Nanobody variants against a DUF370 domain-containing protein

Target, a DUF370 domain-containing protein from Bacillota (possibly one domain of it): MFLHIGDDLVVREKDIIGIFDFETATLSKHTKKYLQDKEKKHMTLAISEQLPKAFVVIQRKKVSDSKVFFTLVSSLTLKKRAENNRLTE

Starting binder, a 116-residue nanobody: QLQLVESGGGLVQAGGSLRLSCTASGSYTISGWFRQGPGKEREFVAYIIVALNSTYYADSVKGRFTISRDNAKNTLYLQMNSLKSEDTAVYYCAAVEKGYDGTDVWGKGTRVTVSS

A model of the two together, with the target as the first chain:
């Protein structure tokens, strides 16, 4: 099952570790540190057409490091899309 | 209700510098600059993620433009150096307002004209 996360980007739902909005997720110093480390490693993909609202953490089976995708789609919208996919399975 | 007011636009010679300001009336999570040149679509210039103090730039402005914030004044800046005629545009400040499901807010824009 695939999830559209904006800008024509589609990911496998099984690879999704989490879906986070920037405001609430960055209240945690652990989350801030994690994102800062990913930025230093160039493991973040930022969208260039609009301001991002959320980020999605992806971990693929054969890849040791997770990647972070910034998306213009809100975390609430992405969670609803994932719930709808599960209902149609 | 978040409001954004840009200032600092004007006429400048190629190779020159200009600093844009955007004062916000409230809190936001991410803010940045976009521009629209004559006959062109609006394009991304730069944004800053407040909580991370992380900056992102379009390739066309890297090394020439610097985005920054003054928290005390709730003001976003765009320092534009080594200006080129291609930088001529209306520059818009934009932000994602704090709150549930964040809303994009846009300023009215400030015009920058780079003459040769």

The modelled site on the target combined helix residues (Phe22, Glu23, Thr26, Lys32, Leu35, Gln36, Glu39), strand residues (Asp21, Ala46, Lys53, Phe70) and loop residues (Glu49, Gln50, Leu51, Pro52, Ser74). Numbering is sequential along each chain and follows no antibody scheme. All structures and binding effects were computed rather than measured, and may be mistaken. Each design was made from, and compared with, the best binder so far, called the working design.

Per the model, binding moved downward after L52Y in CDR2 and D101S in CDR3. Neither this design nor the starting one could be placed reliably on the target, so contacts offered no explanation. Both edits were dropped.

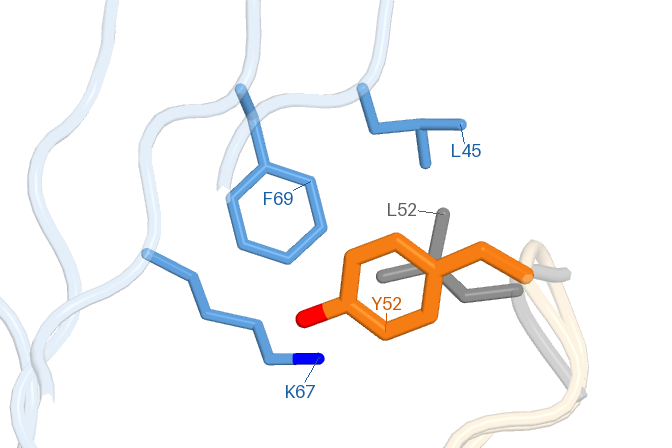
L52Y near target Leu45, Lys67 and Phe69, with the old binder laid onto the new pose, the old side chain gray, the new one orange and target residues blue. The close-ups each come from a single predicted structure, whose polar contacts are dashed; the discussion ignores those that don't recur across predictions.

T29V, in CDR1, was predicted to leave the nanobody a poorer binder. The edit exchanged a hydroxyl for a methyl group, but with the binding mode still uncertain, the loss could not be traced to a contact. Thr29 stayed.

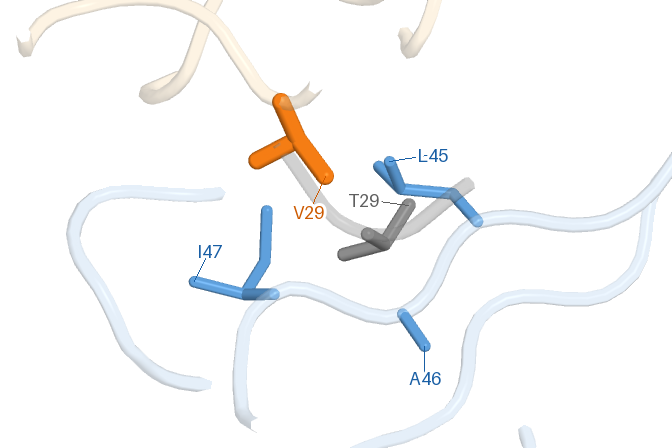
T29V near target Leu45, Ala46 and Ile47, with the old binder laid onto the new pose.

With G102N in CDR3, the binder was expected to hold the target more avidly. It now took up a well-defined position, with Asn102 grazing target Lys53 and Ser74. Such light contact hardly explained the gain, though replacing a flexible glycine may have steadied the loop. This became the working design.

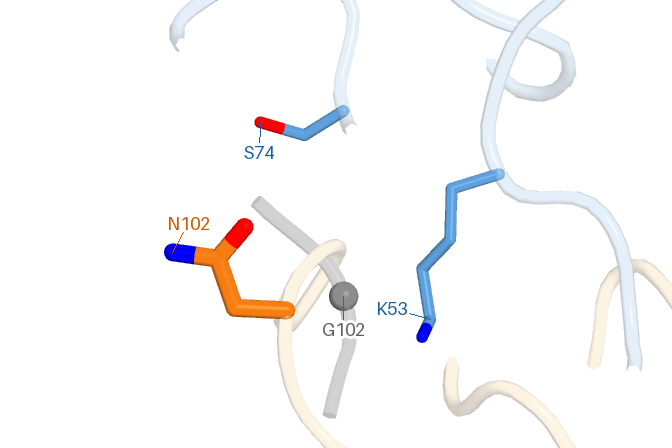
G102N with target Lys53 and Ser74.

For L52R, predicted binding deteriorated sharply. Binder Leu52 had rested against Lys32 and Leu35 on a target helix, and the variant had no dependable placement. Arginine probably spoiled a nonpolar contact while bringing positive charge near that lysine. The edit was discarded.

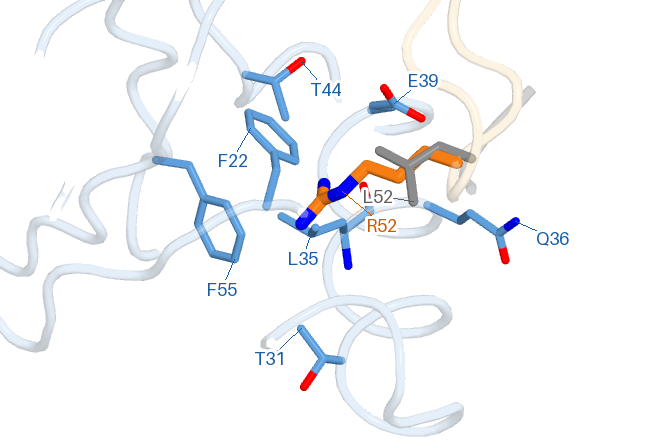
L52R overlaid on the earlier pose, near target Leu35, Gln36 and Glu39.

Y56I, just past CDR2, strongly disfavored binding in the model. Binder Tyr56 had hydrogen-bonded to target Glu39 and Thr44 and leaned on target Phe70. Isoleucine offered neither a flat ring nor a polar group, which may be why no convincing complex emerged. Tyr56 was retained.

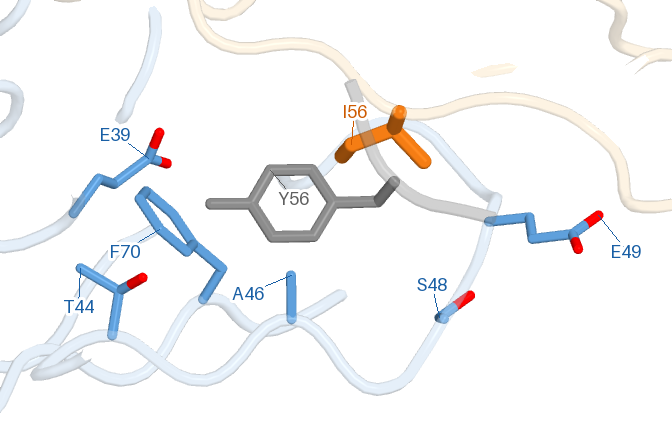
Y56I with target Glu39, Thr44 and Phe70.

Computed binding moved far downward after I49R in CDR2 and A94L at the base of CDR3. Binder Ile49 had sat against target Phe22 and Phe70, while binder Ala94 just reached target Leu51. The variant lost its defined position and was set aside. A charge in the aromatic patch or crowding near Leu51 could each have been responsible.

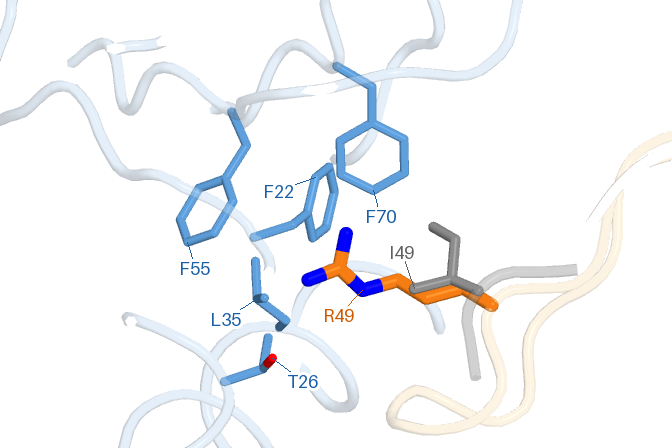
I49R overlaid on the earlier pose, near target Phe22, Leu35 and Phe70.

Against the working design, I30L in CDR1 was predicted to give a much poorer binder. Binder Ile30 had nestled against target Phe22, Leu51 and Pro52, whereas the leucine design could not be placed with confidence. The two side chains differ only in branching, so this patch seemed to select for shape as well as hydrophobicity. Ile30 stayed.

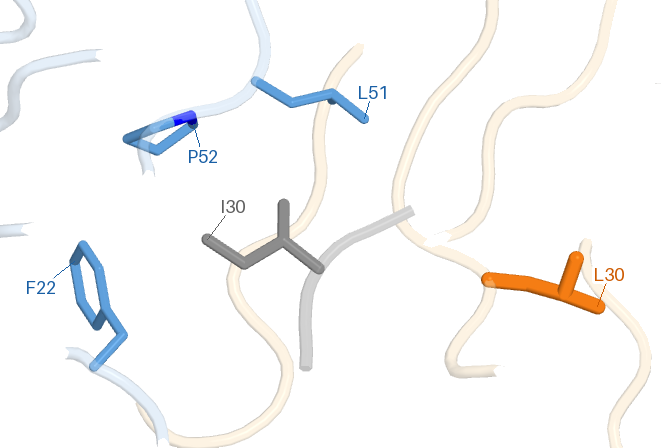
I30L overlaid on the earlier pose, near target Phe22, Leu51 and Pro52.

With I49F and the CDR3 edit V96K, the binder was expected to bind far less avidly. Binder Ile49 had covered target Phe22 and Phe70, and binder Val96 had lain against target Leu51 and Lys53. No reliable arrangement remained. The new ring may have been too bulky, or the new lysine repelled by Lys53, and neither was kept.

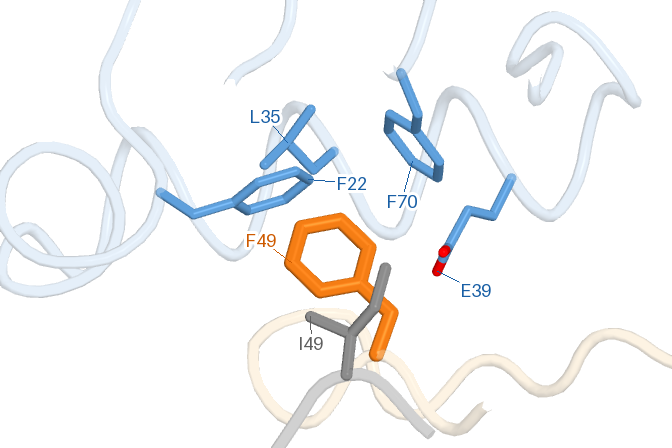
I49F overlaid on the earlier pose, near target Phe22, Leu35 and Phe70.

For S54L in CDR2 together with the reversion N102G, modelled binding deteriorated. Binder Ser54 had hydrogen-bonded to target Glu39, which leucine could only press against. Binder Gly102 still brushed target Lys53 but no longer reached Ser74. Elsewhere, binder Phe34 lost contact with target Gln50, and binder Tyr56 lost its hydrogen bond to target Thr44. The missing polar contacts offered a plausible cause, though the two edits' shares were unclear. The working design stood.

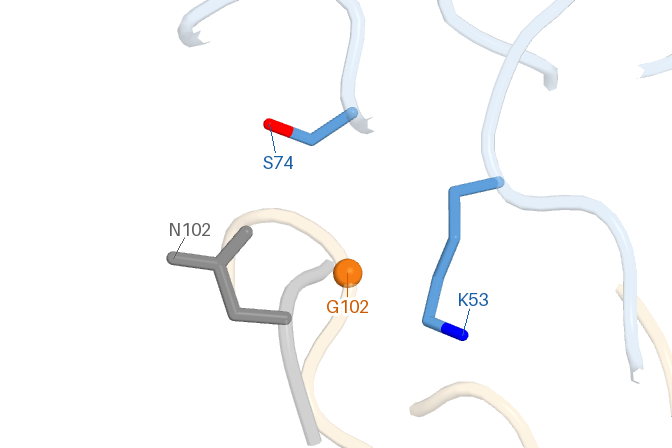
N102G with target Lys53 and Ser74.

I30W, paired with Y47M in the strand leading into CDR2, heavily disfavored predicted binding. Binder Ile30 and Tyr47 had both met target Leu51 and Pro52, with Ile30 also reaching target Phe22. The variant's placement was uncertain, perhaps because one side of this grip had grown much larger while the other lost its ring. The pair was dropped.

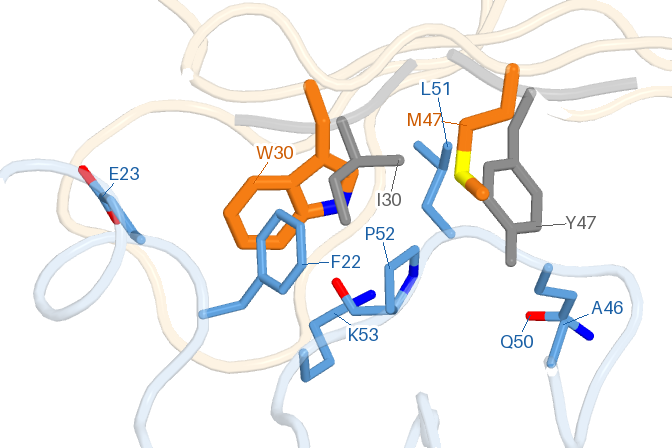
I30W and Y47M with target Phe22, Leu51 and Pro52.

Per the model, binding fell steeply after G32H, at the end of CDR1. Binder Gly32 had lain just within reach of target Leu51, and the histidine design found no clear binding mode. Having no side chain, glycine probably left room for that leucine, and it was retained.

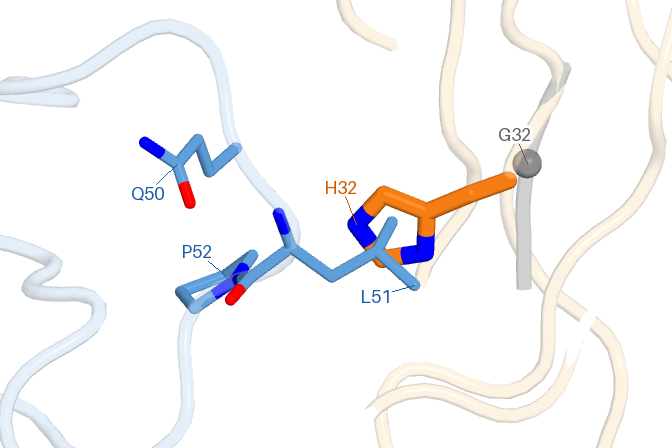
G32H overlaid on the earlier pose, near target Gln50, Leu51 and Pro52.

S31E in CDR1 plus L52D was predicted to leave a far poorer binder. Binder Ser31 had only skimmed target Leu51, while binder Leu52 had pressed on target Lys32 and Leu35. The doubly acidic design lacked a trustworthy placement and was discarded. Losing the nonpolar contact at position 52 was a likely cause, as with L52R, but S31E may have contributed.

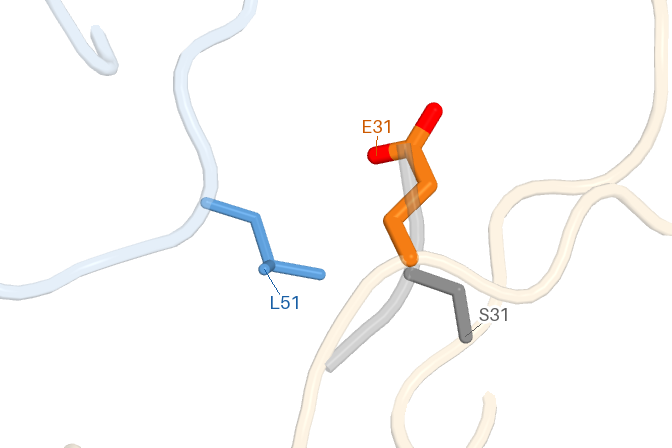
S31E overlaid on the earlier pose, near target Leu51.

With I49L and N102R, much less avid binding was expected. Binder Ile49 had engaged target Phe22 and Phe70, and binder Asn102 had lightly touched target Lys53 and Ser74. Afterwards the model could not settle on a complex. Altered branching against the rings or positive charge near Lys53 might have explained this, and both edits were left behind.

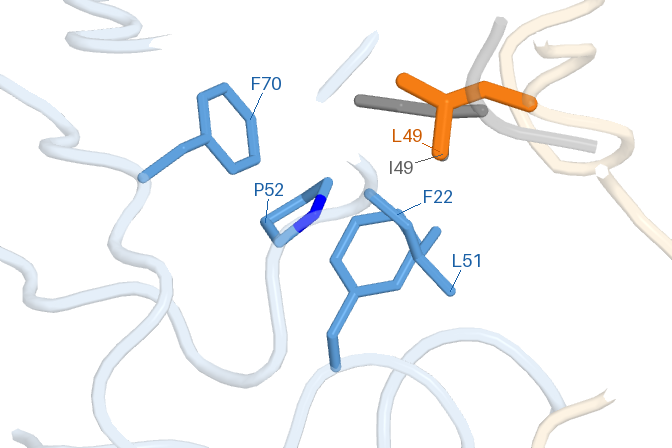
I49L with target Phe22, Leu51, Pro52 and Phe70.

For L52I, predicted binding improved over the working design. Binder Ile52 kept the contacts with target Lys32 and Leu35 and added Gln36 on the same helix. Given the earlier designs with tyrosine, arginine and aspartate here, the surface appeared to suit a compact aliphatic side chain, with isoleucine fitting more closely than leucine. The edit was carried forward.

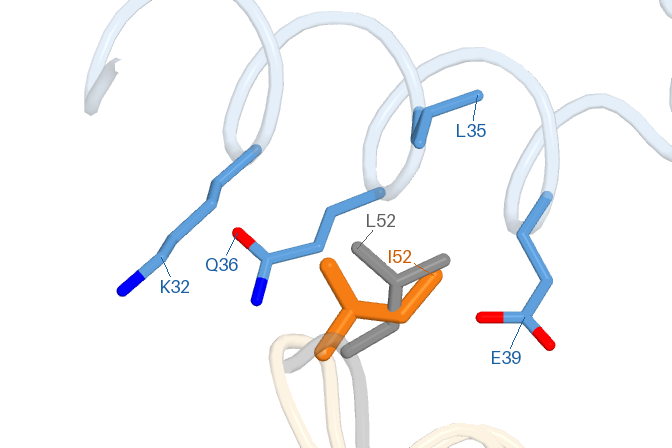
L52I with target Lys32, Leu35, Gln36 and Glu39.

A95L, at the base of CDR3, strongly disfavored binding in the model. Binder Ala95 had made only glancing contact with target Leu51, and the leucine design had no well-defined position. As at binder Gly32, a small residue seemed to preserve space that a larger one would fill. Ala95 stayed.

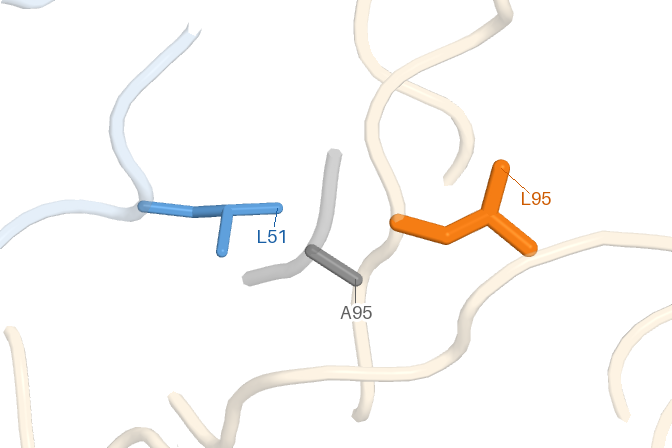
A95L with target Leu51.

Computed binding moved upward after S31M and the CDR3 edit E97A. Binder Met31 skimmed target Leu51 much as serine had, and binder position 97 made no lasting target contact before or after. The contacts did not explain the gain, and neither edit could be credited alone. Both entered the working design.

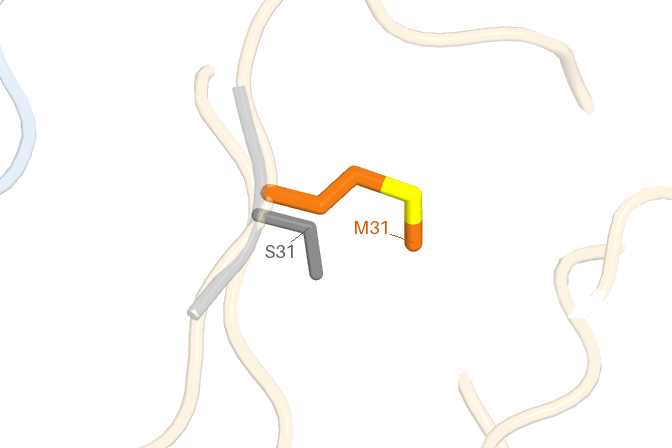
S31M, with no target residue close enough to be drawn.

Y56H with Y100H in CDR3 was predicted to make a better binder. In the working design, Tyr56 had hydrogen-bonded to target Glu39 and rested on target Ala46 and Phe70, and His56 kept only the Phe70 contact. Binder His100 gave up tyrosine's faint touch on target Leu76, while binder Ala51 gained contact with target Lys32. Unlike the isoleucine tried at position 56, histidine preserved a flat ring, and its smaller size may have let CDR2 settle against the helix. The two effects were not separated, and both edits were kept.

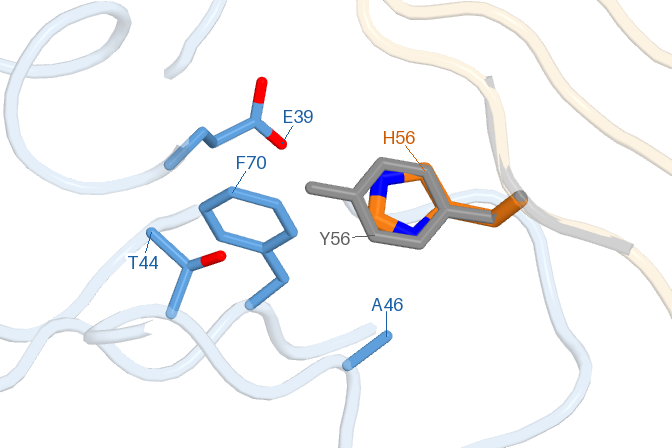
Y56H with target Glu39, Ala46 and Phe70.

With I52Q and H56W, the binder was expected to hold the target far less avidly. Binder Ile52 had lain along target Lys32, Leu35 and Gln36, and binder His56 against target Phe70. The variant could not be positioned reliably. Glutamine may have been too polar for the helix contact, or tryptophan too large beside Phe70, and neither was adopted.

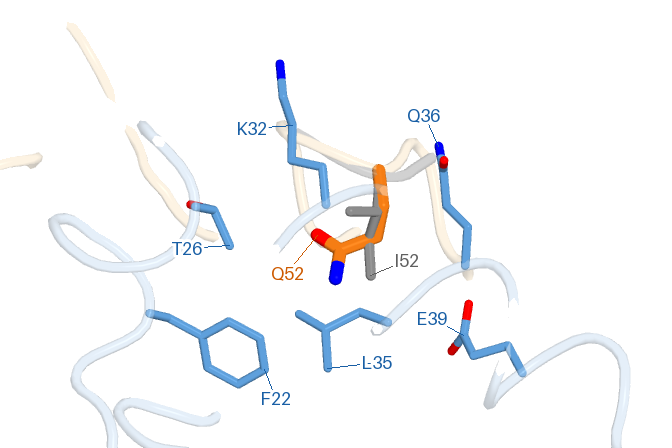
I52Q overlaid on the earlier pose, near target Lys32, Leu35 and Gln36.

For V96Y, modelled binding deteriorated. Binder Val96 had contacted both target Leu51 and Lys53, whereas tyrosine reached only Lys53. Binder Thr29 gained contact with target Phe22, but binder Lys98 parted from target Glu23. The larger ring probably shifted CDR3 off its seat, and Val96 was retained.

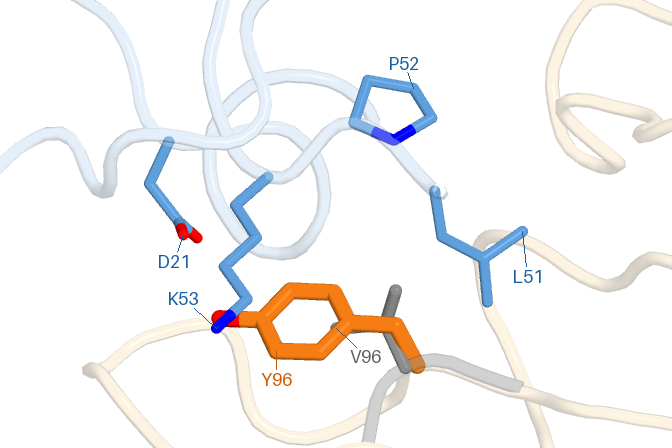
V96Y with target Asp21, Leu51, Pro52 and Lys53.

The best design overall carried S31M, L52I, Y56H, E97A, Y100H and G102N. It had a confidently modelled interface and was predicted to bind far better than the starting binder.

Final sequence: QLQLVESGGGLVQAGGSLRLSCTASGSYTIMGWFRQGPGKEREFVAYIIVAINSTHYADSVKGRFTISRDNAKNTLYLQMNSLKSEDTAVYYCAAVAKGHDNTDVWGKGTRVTVSS

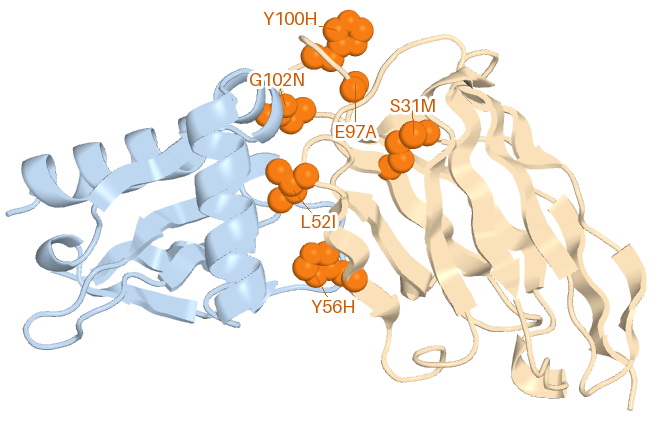
The whole final complex, with the target pale blue, the binder pale orange and side chains that differ from the start as orange spheres.

The predictions favored a closely fitted nonpolar center over target Phe22, Leu51, Pro52 and Phe70. The binder supplied it through beta-branched Ile30, Ile49 and Val96 and aromatic Phe34 and Tyr47, with a modest ring at position 56 against Phe70. Small residues at binder positions 32 and 95 appeared to leave room for target Leu51. Along the target helix, isoleucine was preferred at binder position 52, next to Ala51, which met target Thr26 and Lys32.

Around that center, the favored design made polar contacts. Binder Ser54 hydrogen-bonded to target Glu39, and target Lys53 was held by a backbone hydrogen bond with binder Asn102 and a salt bridge with binder Asp104. Binder Thr29 and Lys98 lay against target Glu23, and binder Phe44 against target Glu49. The predictions argued against charge at binder position 52, extra bulk at 32, 95 or 96, an aliphatic replacement for the ring at 56, and even altered branching at 30. They also discouraged replacing binder Ile49, although that evidence came only from paired edits.